# A nanobody against Streptomyces DsbA

The surface this nanobody covers on its target, the disulfide bond formation protein DsbA from Streptomyces, is made of helices, a short loop and neighbouring strand residues. Every structure and binding outcome here is computed, not measured.

Target: MDHSPAVLDFWCELQCPDCRTALADLHALRERYGDRLEVRLRHFPLEKHKHAYAAAQAAEEAFTQGRGWAYTEAVLETTGDLAARGEPYLVRTAEALGLDAEEFDTALIDGRHLLAVDADQAEGRAIGVTGTPTYVIGGERLDGGQGQEGLRARIEEIADRLLAGA

Starting nanobody: QVQLVESGGGLVQAGGSLRLSCAASGRTFKIYLMGWFRQAPGKERDIVAAIDLRSGITYYADSVKGRFTISRDNAKNTVYLQMNSLKPEDTAVYYCNAQERRESGRPSYHSWGQGTQVTVSS

Predicted structure:
Amino acid sequence: MDHSPAVLDFWCELQCPDCRTALADLHALRERYGDRLEVRLRHFPLEKHKHAYAAAQAAEEAFTQGRGWAYTEAVLETTGDLAARGEPYLVRTAEALGLDAEEFDTALIDGRHLLAVDADQAEGRAIGVTGTPTYVIGGERLDGGQGQEGLRARIEEIADRLLAGA
Amino acid sequence: QVQLVESGGGLVQAGGSLRLSCAASGRTFKIYLMGWFRQAPGKERDIVAAIDLRSGITYYADSVKGRFTISRDNAKNTVYLQMNSLKPEDTAVYYCNAQERRESGRPSYHSWGQGTQVTVSS
């Protein structure tokens, strides 16, 4: 690929049901644009979700091990299990995906991903993110909570404009 | 490839001070976070302090807040840990860590130093 992709920041919290619902749109966007659209996971842990910070750190470790999106989607598809089972569920999910479970468990304990999550959250607040999911593409912030109508179509419109101008 | 070199460790009396340095070299332009971790004998390695090199946002473990200060010199690709009011429980090997910004299709990378010993005697 000789040109820079359009970038979509997906501000997400892994216990958020609306983020789970958003996966269908992300799959559709990836199907349509392939490598021309880079979807980036941005952490915005919500205080009301007990395991939000741990899940964000787990996702970062999964990115370190090269399976970040597979892990993120697995956790989002099973938000009830994380709520019910807590942090041991995060390690079991990593093991089920073939990740290094010992290194994963160590990473959840030693705090190596804490600042990455805090830095994302601080940036999100600075640009006006107030909830999840929130999309940022082409400088436009789009609230994705509560199933907003026409959201994917608006994202596609912006992506098409960015790619035509490249 | 990023290489990290820690310095400044040593033996100090309780109540004393030390300043640790960590210099990054190599392909440093992707590094956005740096921090200090420590591992005492028989304990898990644990975060001490970290700094976002662009924004200056910091994190401190509760056990060191108010006593330790992380700072940066971006021109030298170096971070420092000023450790004041040292206690015997601060005795550990201190490791520098640097995290590269992840990009789509690439794993995130962390680089670790070899560690520097800090020993605080009563």
């Amino acid at each position: 690929m000789d040109h820079s992709p359009a970038v979509l920041d997906f501000w997400c919290e892994l216990q958020c049901p609306d983020c789970r619902t958003a996966l269908a749109d992300l799959h559709a966007l990836r199907e349509r644009y392939g490598d021309r659209l880079e979807v980036r996971l941005r952490h915005f842990p919500l205080e009301k979700h007990k395991h939000a910070y741990a899940a964000a750190q787990a996702a970062e470790e999964a990115f370190t091990q090269g399976r970040g999106w597979a892990y993120t989607e697995a956790v989002l598809e099973t938000t009830g299990d994380l709520a019910a089972r807590g942090e041991p569920y995060l390690v079991r999910t990593a093991e089920a995906l073939g990740l290094d479970a010992e290194e994963f468990d160590t990473a959840l304990i030693d705090g190596r991903h804490l600042l990455a999550v805090d830095a994302d959250q601080a940036e999100g607040r600075a640009i006006g993110v107030t909830g999840t999911p929130t999309y940022v593409i082409g400088g436009e912030r789009l609230d994705g909570g509560q199933g907003q109508e026409g959201l994917r179509a608006r994202i596609e419109e912006i992506a098409d404009r960015l790619l035509a101008g490249a | 490839q990023v290489q990290l070199v820690e310095s400044g460790g040593g033996l100090v009396q309780a109540g004393g001070s030390l300043r640790l340095s960590c210099a990054a070299s190599g392909r440093t332009f992707k590094i956005y976070l740096m921090g200090w971790f420590r591992q005492a004998p028989g304990k898990e390695r644990d975060i001490v302090a970290a700094i976002d090199l662009r924004s200056g946002i910091t994190y401190y473990a509760d056990s060191v807040k108010g006593r330790f200060t992380i700072s940066r010199d971006n021109a030298k690709n170096t971070v420092y840990l000023q450790m004041n009011s040292l206690k015997p429980e601060d005795t550990a090997v201190y490791y520098c860590n640097a995290q590269e910004r992840r990009e789509s299709g690439r794993p995130s990378y962390h680089s670790w130093g070899q560690g520097t010993q800090v020993t605080v005697s009563s």

Numbering is sequential along each chain rather than following an antibody scheme. Mutations are always in the binder, and each variant is built on and compared with the reference, the best design so far.

## Variant 1

Q: What happens to binding with S to P at position 104?

A: It likely goes down. In CDR3, the backbone of S104 hydrogen-bonds to target E38. Proline still touches E38 but loses that bond, probably because it has no backbone NH. The reference stays.

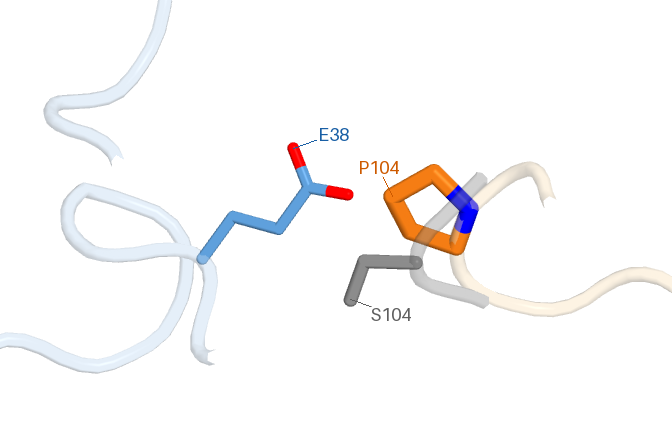
S to P at position 104 beside target E38, with the old side chain gray, the new one orange and target residues blue. Dashes in these pictures mark polar contacts in a single prediction; the text goes by what most predictions agree on, which may be fewer bonds.

## Variant 2

Q: Does R to P at position 102 reduce the binder's affinity?

A: Yes, a large drop is predicted. CDR3's R102 forms a salt bridge with target E60, hydrogen-bonds to the L41 backbone and rests against F63. Proline offers neither the charge nor the reach, and no reliable binding pose emerges. R102 stays.

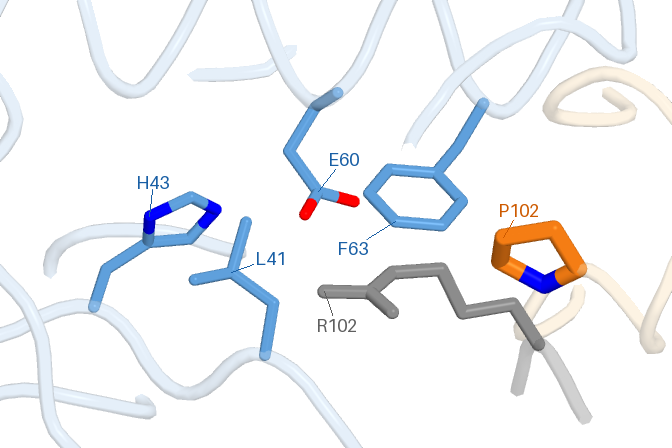
R to P at position 102, overlaid on the earlier pose, with target L41, H43, E60 and F63.

## Variant 3

Q: Suppose E to Y at position 103 and Y to K at position 109 were introduced. What would happen to binding?

A: It would likely improve. E103 only grazes target E38, whereas tyrosine lies against R40 and R42 and hydrogen-bonds to R42 and the L41 backbone. Position 109, also in CDR3, makes no lasting contact either way. Binder S104 stops packing against target E38, and binder S108 loses its backbone bond to target F63. The tyrosine plausibly drives the gain, though it is not tested alone. Both mutations enter the reference.

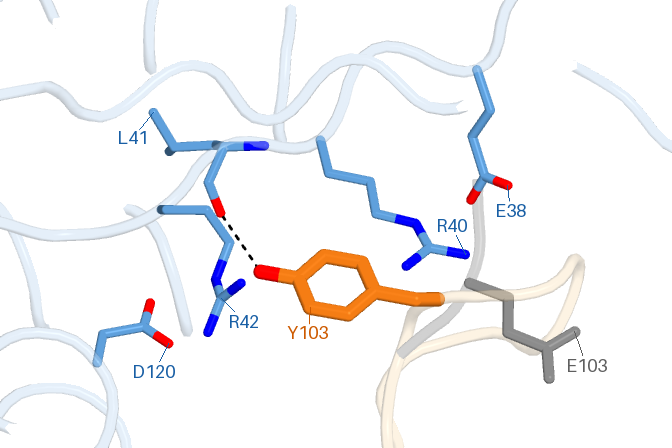
E to Y at position 103, with target E38, R40, L41 and R42.

## Variant 4

Q: What happens to binding with D to E at position 52?

A: It likely falls sharply. Either acid in this CDR2 position only brushes target L115 and A119, which explains little. Farther off, binder P107 gains contact with target T64, but binder Y103 lets go of target R42 and binder R102 packs less against target E60. The longer side chain may shift the fit. D52 stays.

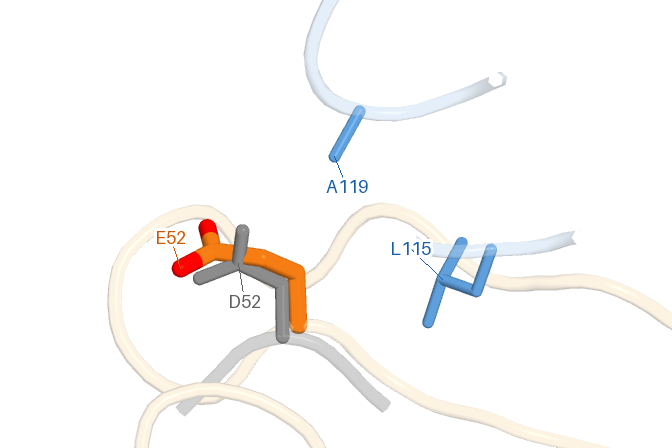
D to E at position 52, with target L115 and A119.

## Variant 5

Q: Do I to L at position 51 and R to S at position 102 reduce affinity?

A: Yes, the predicted loss is large. Position 51 in CDR2 skims target L115 before and after. Serine at 102 gives up the bonds to target E60 and L41, while its neighbours lose hydrogen bonds to target R42 and E38. Losing arginine is the likelier cause. Neither mutation is kept.

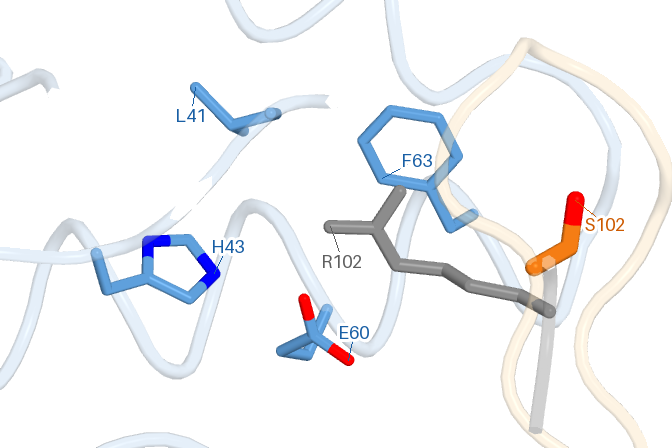
R to S at position 102, with target L41, H43, E60 and F63.

## Variant 6

Q: Suppose I to L at position 57 were introduced. What would happen to binding?

A: It would likely strengthen. CDR2's I57 scarcely reaches target L115 and A122, while leucine settles against L115, D118 and A119. Branching farther from the backbone seems to suit this helix face. Binder S108 regains its bond to target F63, though binder Y103 stops packing against target R42. This becomes the reference.

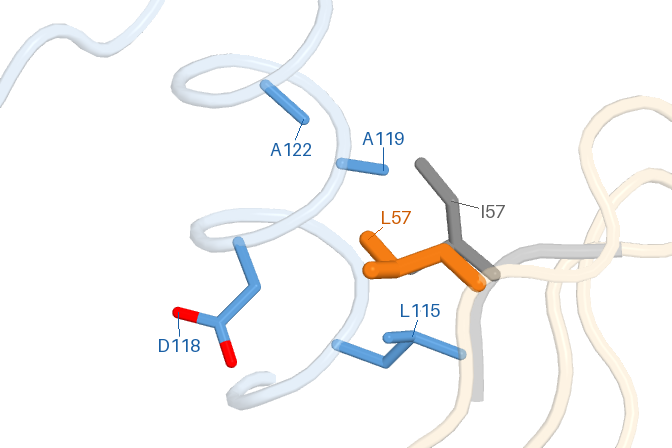
I to L at position 57, with target L115, D118, A119 and A122.

## Variant 7

Q: What happens to binding with D to N at position 52 and S to G at position 104?

A: It likely drops steeply, with no dependable pose. Asparagine removes a charge near target L115 and A119, and glycine may loosen the backbone that bonds to target E38. Their effects cannot be separated, and both are discarded.

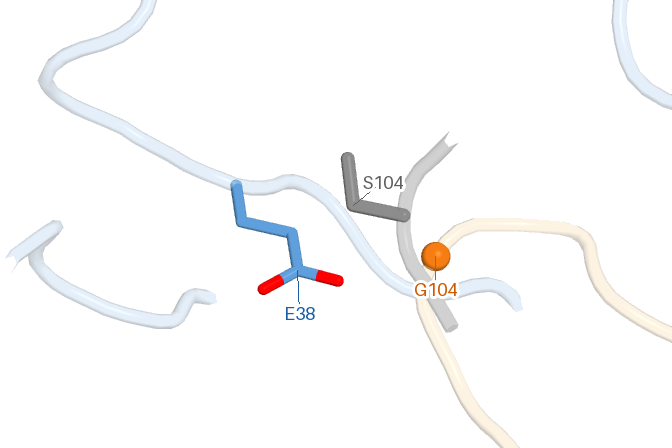
S to G at position 104, with target E38.

## Variant 8

Q: Does D to F at position 52 reduce affinity?

A: Yes, greatly, by prediction. A ring might seem suited to nearby target L115 and A119, yet no convincing complex forms. Since aspartate has so little contact to lose, it may instead support the shape of CDR2. It stays.

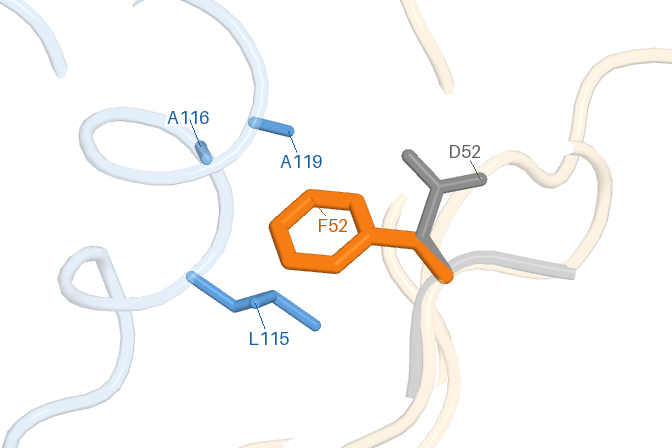
D to F at position 52, overlaid on the earlier pose, with target L115, A116 and A119.

## Variant 9

Q: Suppose L to T at position 33 and L to M at position 57 were introduced. What would happen to binding?

A: It would probably weaken greatly. CDR1's L33 covers target L115 and A116, but the smaller, more polar threonine reaches only L115. Methionine keeps leucine's contacts and adds target A122, while binder S108 stops packing against target T64. Poorer nonpolar cover at 33 may be responsible, though either mutation could contribute. The reference stands.

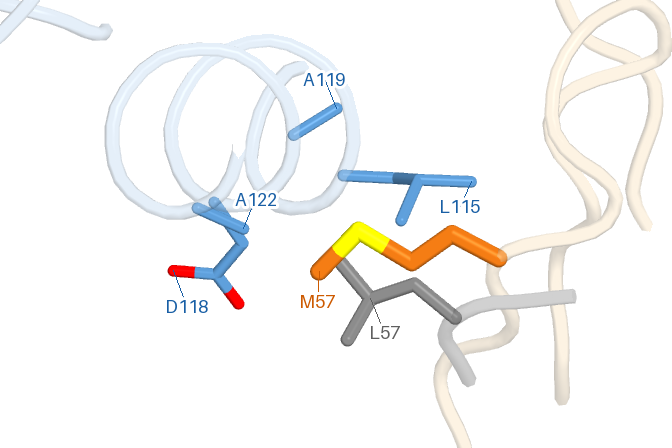
L to M at position 57, with target L115, D118, A119 and A122.

## Variant 10

Q: What happens to binding with S to D at position 104 and S to A at position 108?

A: It likely stays put. Aspartate keeps the backbone bond to target E38, packs against E38, V39 and W69, and hydrogen-bonds to W69. Alanine preserves serine's contacts with target F63 and T64. Both CDR3 positions may work mainly through their backbones, as the extra contacts bring no clear gain. The reference is unchanged.

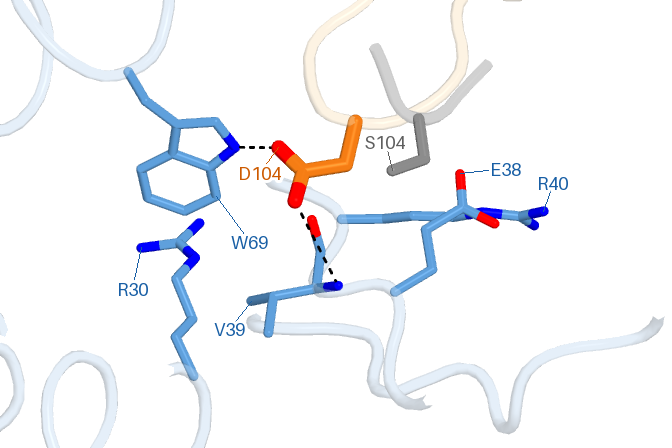
S to D at position 104, with target E38, V39, R40 and W69.

## Variant 11

Q: Do A to H at position 50 and L to V at position 57 reduce affinity?

A: Yes, a heavy loss is expected. CDR2's A50 touches target L115. Histidine extends to D118 and A119 too, while the shorter valine loses its hold on that patch. Binder R45 loses its salt bridge with target D110, and binder H110 leaves target H113, suggesting that the added bulk displaces the nanobody. Neither mutation is kept.

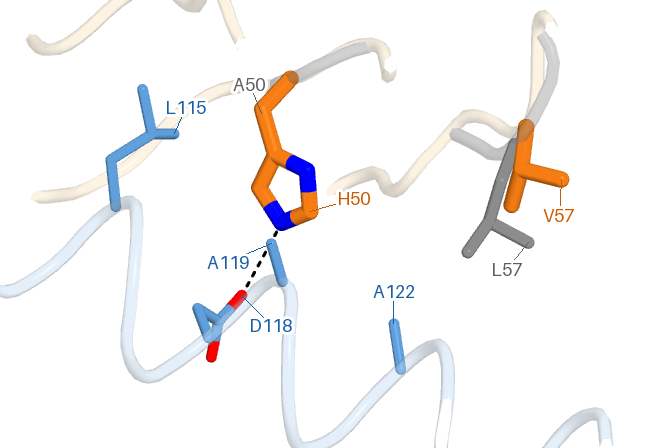
A to H at position 50 and L to V at position 57, with the old binder overlaid on the new pose beside target L115, D118, A119 and A122.

## Variant 12

Q: Suppose L to K at position 33 and Y to L at position 59 were introduced. What would happen to binding?

A: It would probably weaken severely, and no reliable pose is found. Lysine brings a charge to the position covering nonpolar target L115 and A116, and leucine replaces the CDR2 ring resting on target L114. Burying a charge is a plausible but unisolated cause. The reference holds.

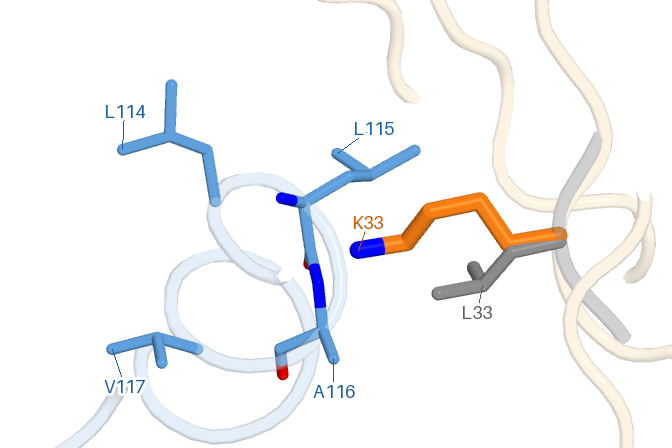
L to K at position 33, overlaid on the earlier pose, with target L114, L115, A116 and V117.

## Variant 13

Q: What happens to binding with H to T at position 110?

A: It likely goes down. CDR3's H110 lies against target R112 and H113, which threonine seems too short to reach. A new hydrogen bond from binder Q99 to the target R112 backbone apparently does not compensate. H110 stays.

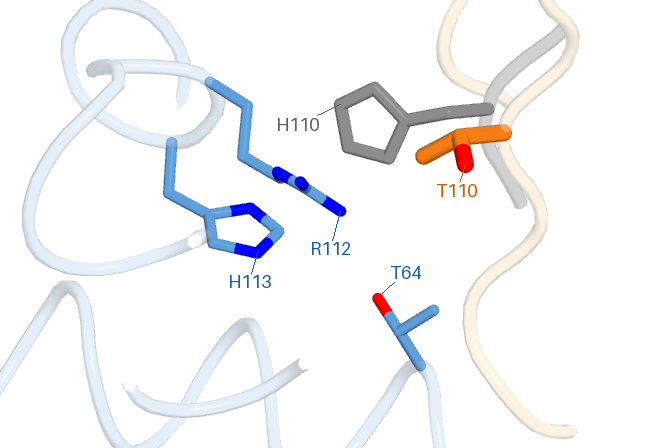
H to T at position 110, with target T64, R112 and H113.

## Variant 14

Q: Do R to M at position 102 and S to K at position 104 reduce affinity?

A: Yes, the predicted fall is steep. Methionine is long but uncharged, and holds none of arginine's contacts with target L41, E60 and F63. Lysine keeps the backbone bond to target E38, while binder S108 loses its bond to target F63. Suspicion falls mainly on position 102. Both mutations are dropped.

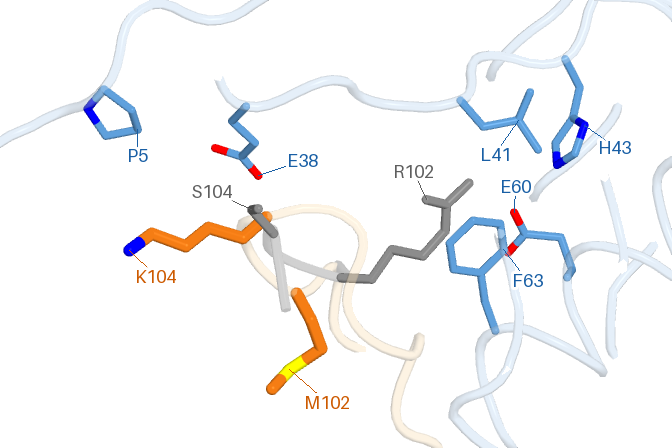
R to M at position 102 and S to K at position 104, with target E38, L41, E60 and F63.

## Variant 15

Q: Suppose L to I at position 33 and Y to R at position 59 were introduced. What would happen to binding?

A: It would likely improve. Isoleucine still covers target L115 and A116. Arginine keeps tyrosine's contact with target L114 and adds a salt bridge to D118, though binder I47 stops packing against target G111. The charge pair may explain the gain, but neither mutation is tested alone. Both are kept.

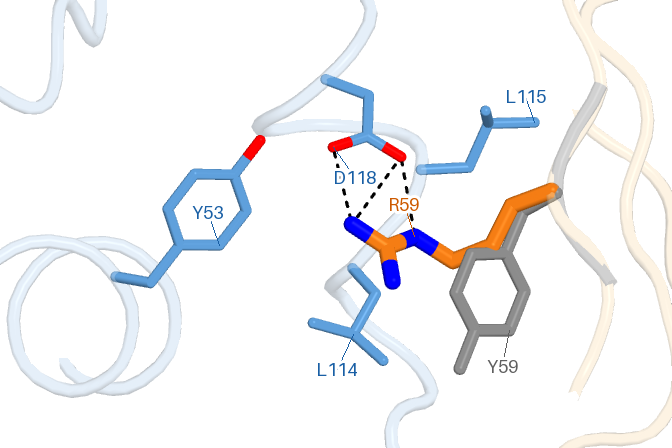
Y to R at position 59, with target Y53, L114, L115 and D118.

## The resulting design

Variant 15 is the best overall, carrying I33, L57, R59, Y103 and K109. It is predicted to bind far better than the start, with a confidently modelled interface.

Final nanobody: QVQLVESGGGLVQAGGSLRLSCAASGRTFKIYIMGWFRQAPGKERDIVAAIDLRSGLTRYADSVKGRFTISRDNAKNTVYLQMNSLKPEDTAVYYCNAQERRYSGRPSKHSWGQGTQVTVSS

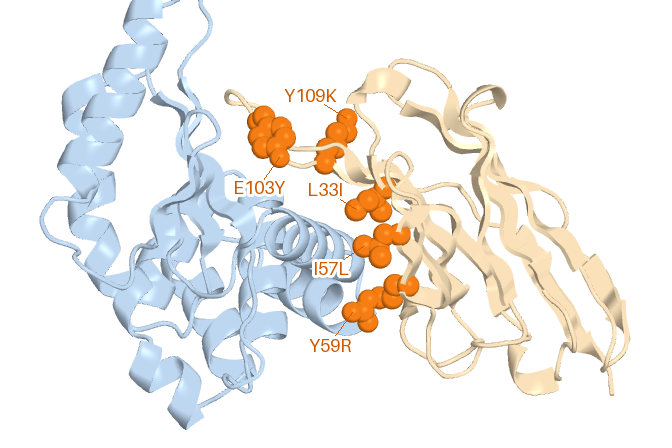
The final complex, with the target pale blue, the binder pale orange and side chains that differ from the start as orange spheres.

## What this target wants

On the helix around target L115, the predictions favor nonpolar cover from leucine or isoleucine at binder position 33, leucine at 57 and probably a small residue at 50. Beside these, arginine at 59 pairs with target D118.

In CDR3, they favor arginine at 102 for target E60, L41 and F63, tyrosine at 103 against target R40, a backbone at 104 able to bond to target E38, and histidine at 110 against target R112 and H113. Framework residues F37, R45 and I47 hold the target's D110 to R112 stretch, although none is varied here.

The predictions argue against replacing R102 or D52, even though D52 makes little contact, and against proline at 104 or threonine at 110. Polar residues at 33 and bulk at 50 also look unfavorable, on the weaker evidence of paired mutations.